The target is acyl-CoA thioesterase from Chromatiales.

Target sequence: MKPFKYSFQVPFQELDPAGILFFARLFDHAHDAWAALMAQTGHSLKSLLEAGNYLIPLAHAEADYLHPLKLDDSICITVTPEAVGNSSLGFSYRFHKGEILCATARTTHVFVDRQTGKPVPVPKKLCRELGIHSS

Starting antibody Fv, numbered sequentially along each chain: VH: QVQLQQSGAELARPGASVKLSCKASGYNVTEHFAQWLKQRPGQGLEWIGAISYKAGKAKFTQKFKDKATLTADKSSTTAYMQLSSLASEDSAVYYCARIDMGRRAFDYWGQGTTLTVSS VL: QAVVTQESALTTSPGETVTLTCRSSTGAITARSGPNWVQEKPDHLFTGLIGGTSNRVPGVPARFSGSLIGDKAALIITGAQTEDEAIYFCALIGINGVVFGGGTKLTVL

Folding the sequences together gives this model.
């Protein structure tokens, strides 16, 4: 599977008084990139969500900040799906300005039954579409 | 050499408006925000807001959102603050400053502009 | 709105190490708050010393250092000198603005 890429420009309203992207806003962009990747999985994820069988809550998020992101910077996020657990998927996000790595993030998402709220196995078709192995 | 040169002292009546200026030199102003601060006699500093020369847009502390208007002119490298509906509590020294993005430090300060509001 | 609290005054002697502290009412200060230290000398002369917790502004003497100690930000002056007598302000940077402390008057005798 080719690396999934998502692009955005740093907007004014997300900057702190120093003119740097406020640290928490990194996760807004990571989430947008994640949502775009999940939409690209198309039929298998869309079918599961439309049937009302699953919720995919966030269980963990972390980030590292290497270089400041500034007004109108054009940022490319590379999203990499990872195998984490039976009921969970991890994702890593690499934020590049050109060739410069500016930030990284990781998220862990858990698949739960919509009605019971209990963890369920990650659907095998979704793992195949993301190019990962479930454990 | 980075310098921030502020306009001279102002004397105003209650209800009037005043426009203060901060001329920047020695750096590319489009890479920074211009900061504005207030210091009342015998008190600490308050951050009023900041303006991007590049975007022409400003951020404010909520207290000053309706009191201050920030503008900036890239061609003259000058930032402006207009204070409206002046009252006695607006009497203070007003500073412009810069925050260096790499160090996230208030590295350069203007000399201050004293505003006196009296009836 | 957060309240930033500093010691009102400290006294030291030439050659001594002195630590100034900065605390936030909203919780522990972290590197994300971008702690700043600014010096005010007589006649309203402001000079930036430290930003981003520990990043020294160019030209600031090496005796000035910044760190996090427990829940607080700290300015450490190692080997204080008589010219270090000044008021020192702490500032924290957030998305919606900057909050300054009340300042610490440092006396060097």
């Amino acid at each position: 599977m080719k690396p999934f890429k998502y692009s955005f420009q740093v907007p004014f309203q997300e900057l702190d008084p120093a003119g740097i992207l406020f640290f928490a806003r990194l996760f807004d962009h990571a989430h947008d990139a994640w949502a775009a990747l999940m939409a690209q999985t198309g039929h298998s994820l869309k079918s599961l969500l439309e049937a009302g069988n699953y919720l995919i809550p966030l269980a963990h998020a972390e980030a590292d900040y290497l270089h400041p992101l500034k007004l109108d910077d054009s940022i490319c996020i590379t999203v990499t799906p990872e195998a984490v657990g039976n009921s969970s998927l991890g994702f890593s996000y690499r934020f590049h300005k050109g060739e410069i790595l500016c930030a990284t993030a990781r998220t862990t998402h858990v698949f739960v039954d919509r009605q019971t709220g209990k963890p369920v196995p990650v659907p095998k078709k979704l793992c195949r579409e993301l190019g990962i192995h479930s454990s | 050499q980075v310098q921030l040169q502020q306009s001279g002292a102002e004397l105003a009546r209650p209800g009037a408006s005043v426009k203060l200026s901060c001329k920047a030199s020695g750096y590319n102003v489009t890479e920074h925000f211009a900061q504005w601060l207030k210091q009342r006699p015998g008190q600490g500093l308050e951050w009023i807001g900041a303006i991007s020369y590049k975007a022409g847009k400003a951020k404010f502390t909520q207290k000053f959102k309706d009191k201050a208007t920030l503008t900036a002119d890239k061609s003259s490298t000058t930032a402006y603050m207009q204070l409206s509906s002046l009252a006695s509590e607006d009497s203070a020294v007003y500073y412009c400053a810069r925050i260096d993005m790499g160090r996230r430090a208030f590295d350069y300060w203007g000399q201050g502009t004293t505003l006196t509001v009296s009836s | 709105q957060a309240v930033v609290t500093q010691e009102s005054a400290l006294t030291t002697s030439p050659g001594e190490t002195v630590t100034l502290t900065c605390r936030s009412s909203t919780g522990a200060i972290t590197a994300r708050s971008g702690p700043n230290w600014v010096q005010e000398k007589p006649d309203h002369l402001f000079t930036g010393l430290i930003g981003g917790t520990s990043n020294r502004v160019p030209g600031v003497p090496a005796r000035f250092s910044g760190s996090l100690i427990g829940d607080k930000a700290a300015l450490i002056i190692t080997g204080a000198q008589t010219e270090d007598e000044a008021i020192y302000f702490c500032a924290l940077i957030g998305i919606n603005g900057v909050v300054f402390g009340g300042g610490t008057k440092l006396t060097v005798l």

All structures and effects described here are computed predictions, not experimental measurements.

## Round 1

The heavy-chain edits are F to H at position 33 and M to E at position 101; the light-chain edit is I to Q at position 95. F33 (CDR-H1) rests against target F12, L15, P17 and G19, M101 (CDR-H3) against target G19, I20 and K70, and I95 (CDR-L3) against target F22.

The combination is expected to reduce affinity, so the starting design remains the running best. H33 hydrogen-bonds to the target P17 backbone, E101 forms a salt bridge with target K70, and Q95 stays on target F22. The new polar bonds probably fail to repay the packing these residues lose on target F12, L15 and I20.

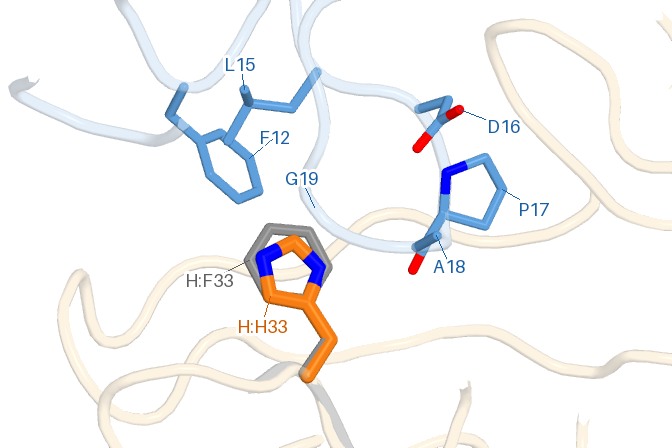
Heavy-chain F (gray) to H (orange) at position 33, with target F12 and L15 through G19 in blue. The close-ups each come from a single predicted structure, whose polar contacts are dashed; a bond that most other predictions lack is treated as absent in the text.

## Round 2

Three tyrosines enter: heavy-chain E to Y at position 31 and K to Y at position 54, and light-chain I to Y at position 95. E31 (CDR-H1) has no lasting contact, K54 (CDR-H2) touches target L71, and I95 touches target F22.

Affinity is expected to fall. Y31 grazes target L71, Y54 adds a hydrogen bond to target D72, and Y95 adds one to the target Q13 backbone while reaching target E14. These added contacts do not explain the loss.

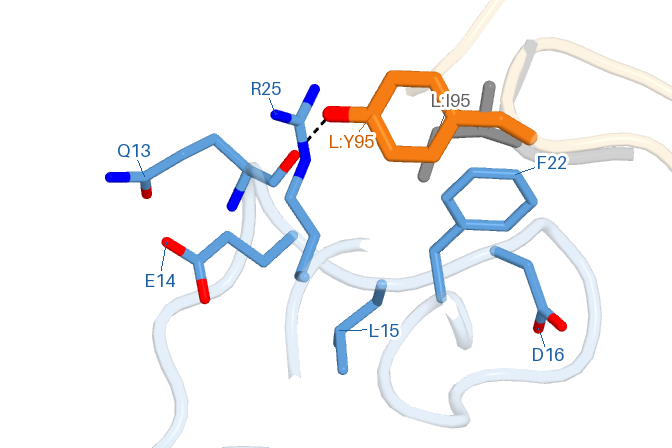
Light-chain I to Y at position 95, near target Q13, E14 and F22.

## Round 3

The edit is heavy-chain G to F at position 102, a CDR-H3 site without a persistent target contact.

Predicted affinity is about the same, and the edit is not kept. The ring reaches target P68, but this extra contact apparently adds little.

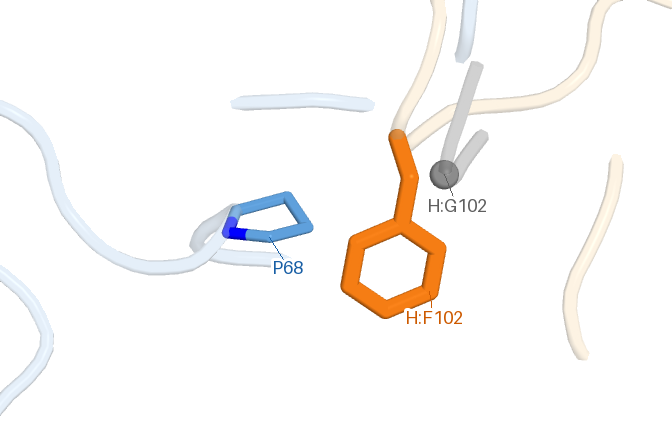
Heavy-chain G to F at position 102, beside target P68.

## Round 4

Heavy-chain K to S at position 54 and I to M at position 99 accompany light-chain R to I at position 32. K54 contacts target L71, I99 (CDR-H3) target A18, and R32 (CDR-L1) target F23.

Little change in affinity is expected, and the running best stands. M99 and I32 keep their predecessors' partners, while S54 only brushes target L71. Heavy-chain S52 and R104 lose their packing on target F12 and I20, respectively. The edited sites seem tolerant, although opposing effects could cancel.

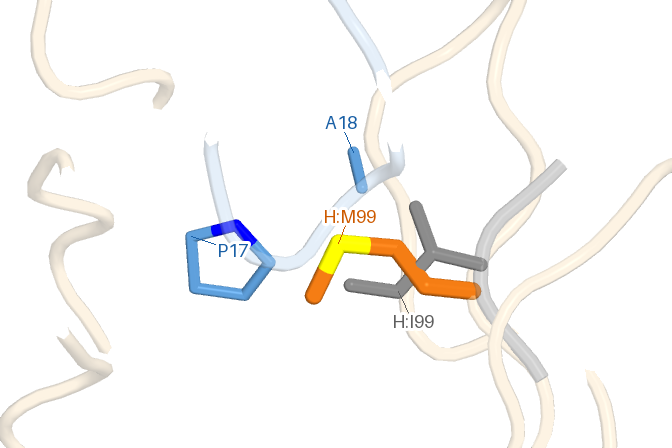
Heavy-chain I to M at position 99, with target P17 and A18.

## Round 5

Heavy-chain K to R at position 59 joins light-chain G to L at position 94 and I to L at position 95. K59 (CDR-H2) lies against target F12 and L15 and hydrogen-bonds to the latter's backbone. G94 skims target D16, P17 and F22, while I95 rests on that same F22.

Affinity is expected to hold roughly steady, and the edits are set aside. R59 retains the hydrogen bond and target F12, L94 remains marginal, and L95 keeps target F22. Similar side chains at 59 and 95 probably do similar work.

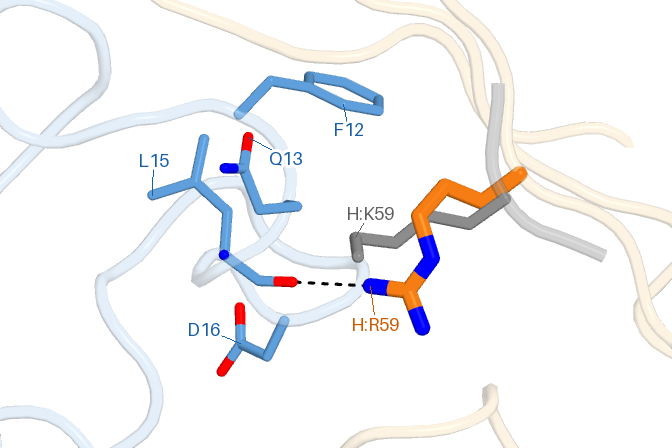
Heavy-chain K to R at position 59, near target F12 and L15.

## Round 6

Heavy-chain F to I at position 33 replaces the ring that spans target F12, L15, P17 and G19.

This is expected to reduce affinity. I33 reaches only target G19, and new contacts from heavy-chain K59 and I99 do not compensate. Hydrophobicity alone seems insufficient: a short, branched side chain cannot cover the same surface as a flat ring.

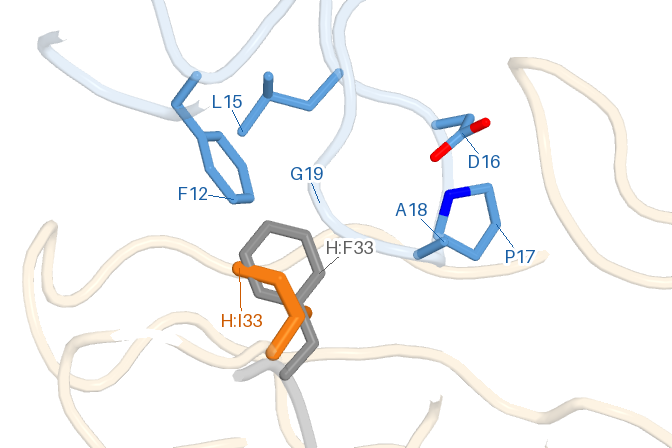
Heavy-chain F to I at position 33, with target F12, L15, P17 and G19.

## Round 7

The edits are heavy-chain K to G at position 59, and light-chain I to Q at position 93 and I to V at position 95. K59 engages target F12 and L15, I93 (CDR-L3) target D16 and P17, and I95 target F22.

Together they are expected to reduce affinity greatly. No reliable binding arrangement emerges, so new contacts cannot be assigned. Removing the lysine's hydrogen bond while making a packing residue polar may be responsible.

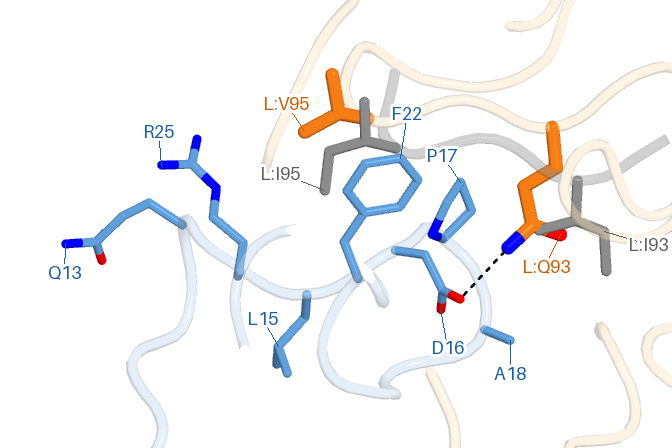
Light-chain I to V at position 95 and I to Q at position 93, with target D16, P17 and F22.

## Round 8

All three edits are heavy-chain: F to L at position 33, Q to E at position 35 and I to D at position 99. F33 covers the patch around target P17, Q35 hydrogen-bonds to that proline's backbone, and I99 touches target A18.

A large reduction in affinity is expected, and the antibody cannot be placed with confidence. Charged glutamate cannot donate glutamine's hydrogen bond, and two new acids near target D16 may be repelled. Losing the ring may also contribute.

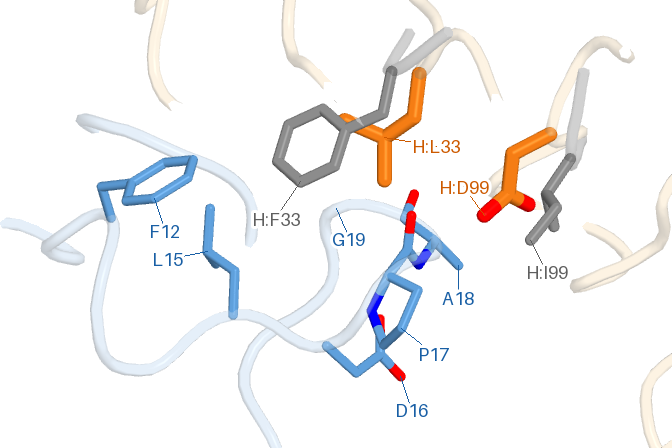
Heavy-chain F to L at position 33 and I to D at position 99, overlaid on the earlier pose near target P17 and A18.

## Round 9

Heavy-chain F to S at position 33 and A to P at position 50 come with light-chain R to H at position 32. F33 spans target F12, L15, P17 and G19, A50 (CDR-H2) grazes target P17, and R32 meets target F23.

Predicted affinity drops sharply, leaving no dependable model of the complex. Serine probably leaves a gap, and proline may distort the backbone, but their effects cannot be separated.

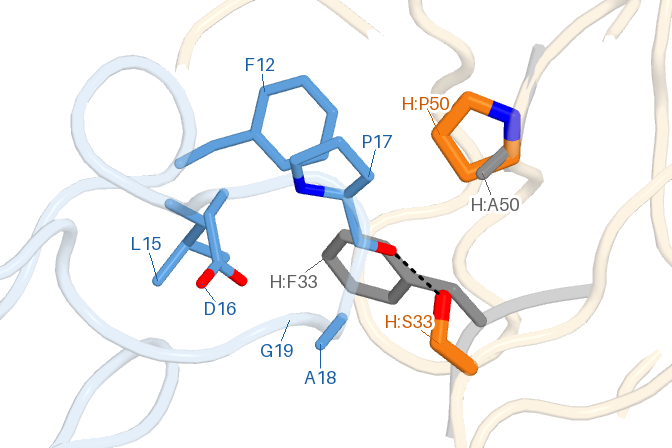
Heavy-chain F to S at position 33 and A to P at position 50, near target F12, L15 and P17.

## Round 10

Heavy-chain F to Y at position 33 adds a hydroxyl to the ring lying on target F12, L15, P17 and G19.

The edit is expected to reduce affinity. Y33 loses target L15 but keeps the other partners. Together with the isoleucine result, this suggests a close fit around an unsubstituted, nonpolar ring.

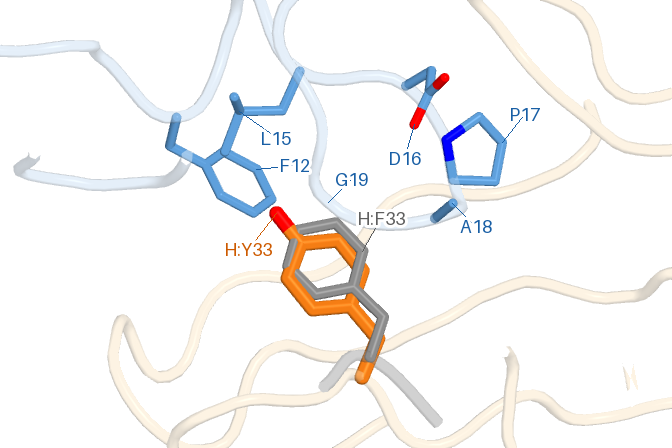
Heavy-chain F to Y at position 33, with target F12, L15, P17 and G19.

## Round 11

Light-chain G to V at position 97 enlarges a CDR-L3 residue that just brushes target P17.

Expected affinity is essentially unchanged, so glycine stays. Valine makes the same glancing contact, suggesting that there is room here but little to gain.

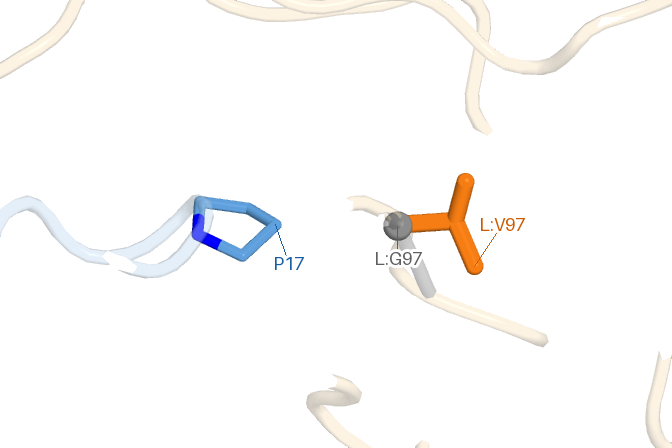
Light-chain G to V at position 97, beside target P17.

## Round 12

Light-chain I to H at position 93 changes a side chain nestled against target D16 and P17.

Reduced affinity is expected. H93 maintains no stable contact, probably because a flat, polar ring fits against proline less well than a branched hydrocarbon does.

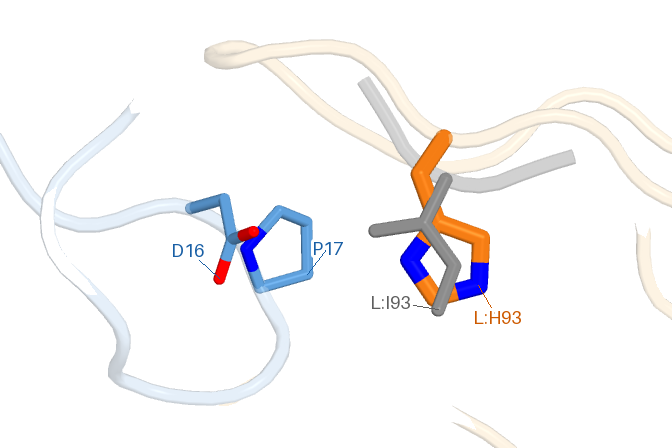
Light-chain I to H at position 93, with target D16 and P17.

## Round 13

Light-chain I to P at position 93 alters the same contact with target D16 and P17.

This is expected to reduce affinity severely, and the binding geometry becomes uncertain. Proline restricts the backbone and lacks an amide hydrogen, so it may reshape CDR-L3 as well as remove packing.

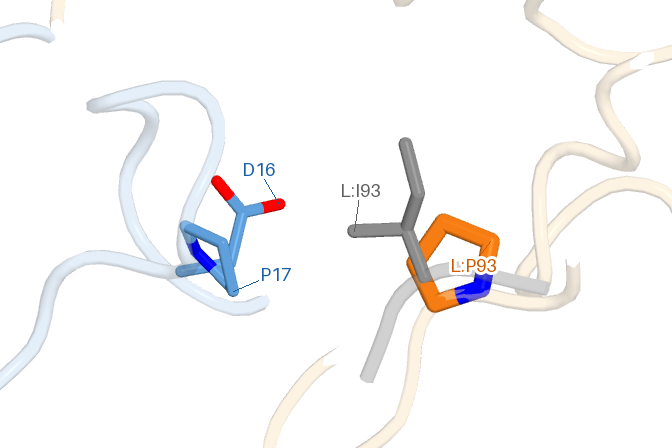
Light-chain I to P at position 93, overlaid on the earlier pose with target D16 and P17.

## Round 14

Light-chain I to R at position 95 puts a charged residue where isoleucine touches target F22.

The edit is expected to enhance affinity, and this variant becomes the running best. R95 still lies against target F22, and arginine can interact favorably with aromatic rings. However, it also approaches the positive charge of target R25, so the contacts do not fully explain the gain.

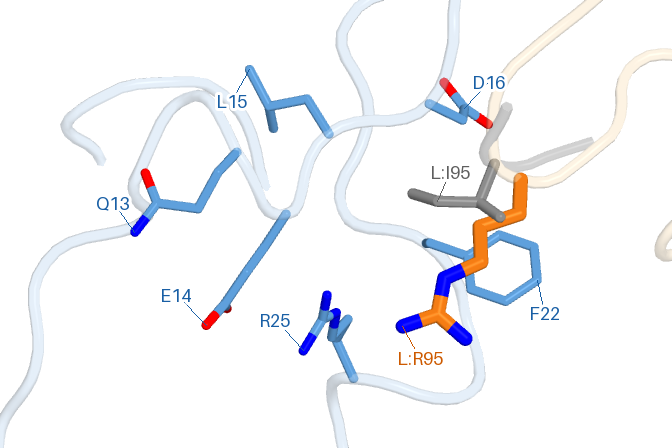
Light-chain I to R at position 95, near target E14, F22 and R25.

## Round 15

Heavy-chain K to R at position 59 is combined with light-chain G to P at position 94 and R to K at position 95. K59 now contacts target F12, L15 and D16, G94 skims target D16, P17 and F22, and R95 rests on target F22.

Affinity is expected to fall steeply. The antibody sits differently: R59 forms a salt bridge with target D72, P94 grazes target Q13, and K95 meets target P11 while pairing its backbone with target F12 and Q13. Since R59 is tolerated in round 5, a proline-altered loop or the loss of R95 is the likelier cause.

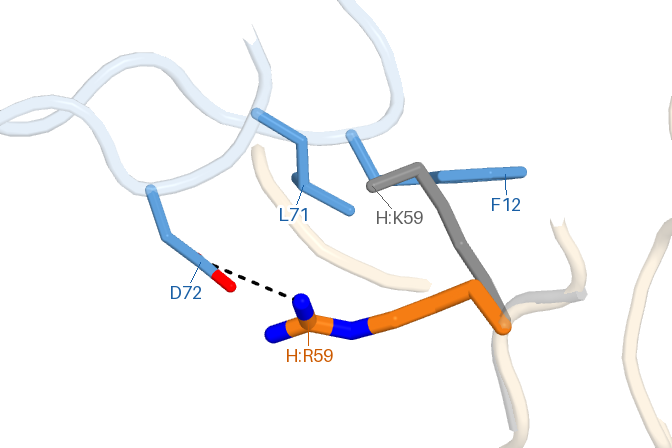
Heavy-chain K to R at position 59, with the earlier binder overlaid on the variant's pose near target F12, L71 and D72.

## Round 16

Heavy-chain F to S at position 33 and K to R at position 59 join light-chain I to T at position 93. F33 and K59 share target F12 and L15, while I93 only lightly touches target D16 and P17 in the running best.

The set is expected to reduce affinity greatly, and no trustworthy placement results. Losing F33 is a plausible cause, given rounds 6 and 10, though threonine may contribute.

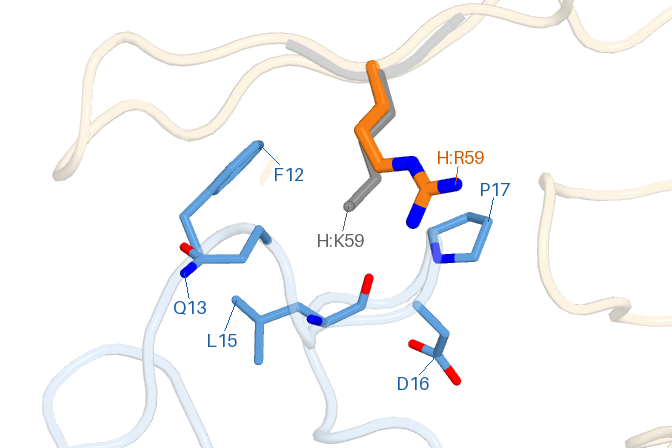
Heavy-chain K to R at position 59, overlaid on the earlier pose near target F12, L15 and D16.

## Round 17

Heavy-chain M to T at position 101 accompanies light-chain R to H at position 32 and G to A at position 97. M101 touches target G19, I20 and K70, R32 meets target F23, and G97 brushes target P17.

These edits are expected to enhance affinity, and all enter the running best. T101 keeps target I20 and K70, A97 remains marginal, and H32 contacts both target F23 and Y65. The added aromatic packing may help, but no edit is tested alone.

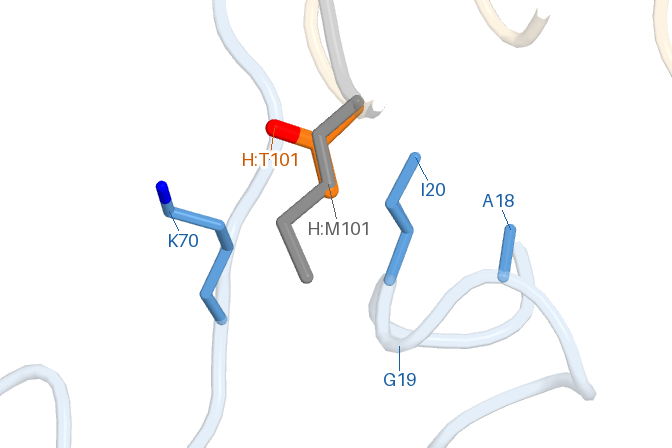
Heavy-chain M to T at position 101, with target G19, I20 and K70.

## The design and its target

The overall best design is: VH: QVQLQQSGAELARPGASVKLSCKASGYNVTEHFAQWLKQRPGQGLEWIGAISYKAGKAKFTQKFKDKATLTADKSSTTAYMQLSSLASEDSAVYYCARIDTGRRAFDYWGQGTTLTVSS VL: QAVVTQESALTTSPGETVTLTCRSSTGAITAHSGPNWVQEKPDHLFTGLIGGTSNRVPGVPARFSGSLIGDKAALIITGAQTEDEAIYFCALIGRNAVVFGGGTKLTVL

It carries heavy-chain T101 and light-chain H32, R95 and A97. Together these are expected to enhance affinity greatly over the start, although confidence in the modelled interface is only moderate.

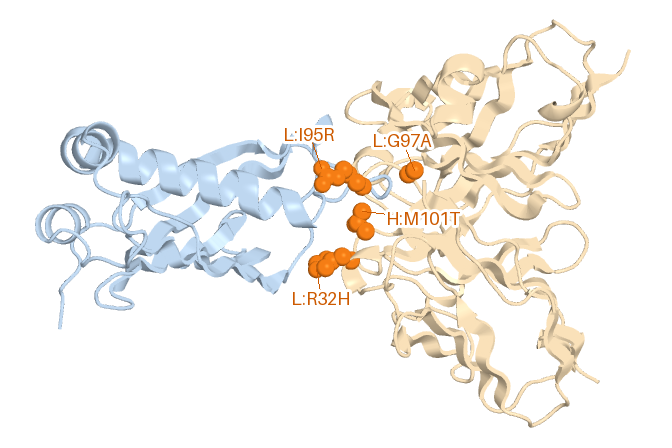
The whole complex, with the target pale blue, the antibody pale orange and side chains that differ from the start as orange spheres.

The predictions favor a binder that closely surrounds target F12 and the target loop from L15 to I20. Heavy-chain position 33 prefers phenylalanine, even over tyrosine or isoleucine. Heavy-chain W47 and I99 and light-chain I93 and V98 supply nonpolar packing around target P17 and A18, while heavy-chain Q35 and K59 donate hydrogen bonds to the loop's backbone.

Around this core, the predictions favor arginine at light-chain 95 against target F22. As part of a combined change, they also favor histidine at light-chain 32 against target F23 and Y65, and threonine at heavy-chain 101 against target I20 and K70. They disfavor replacing heavy-chain F33 or putting histidine or proline at light-chain 93. Combined edits also argue, less directly, against acids facing the target loop, proline at heavy-chain 50 or light-chain 94, and giving up close packing to gain polar bonds.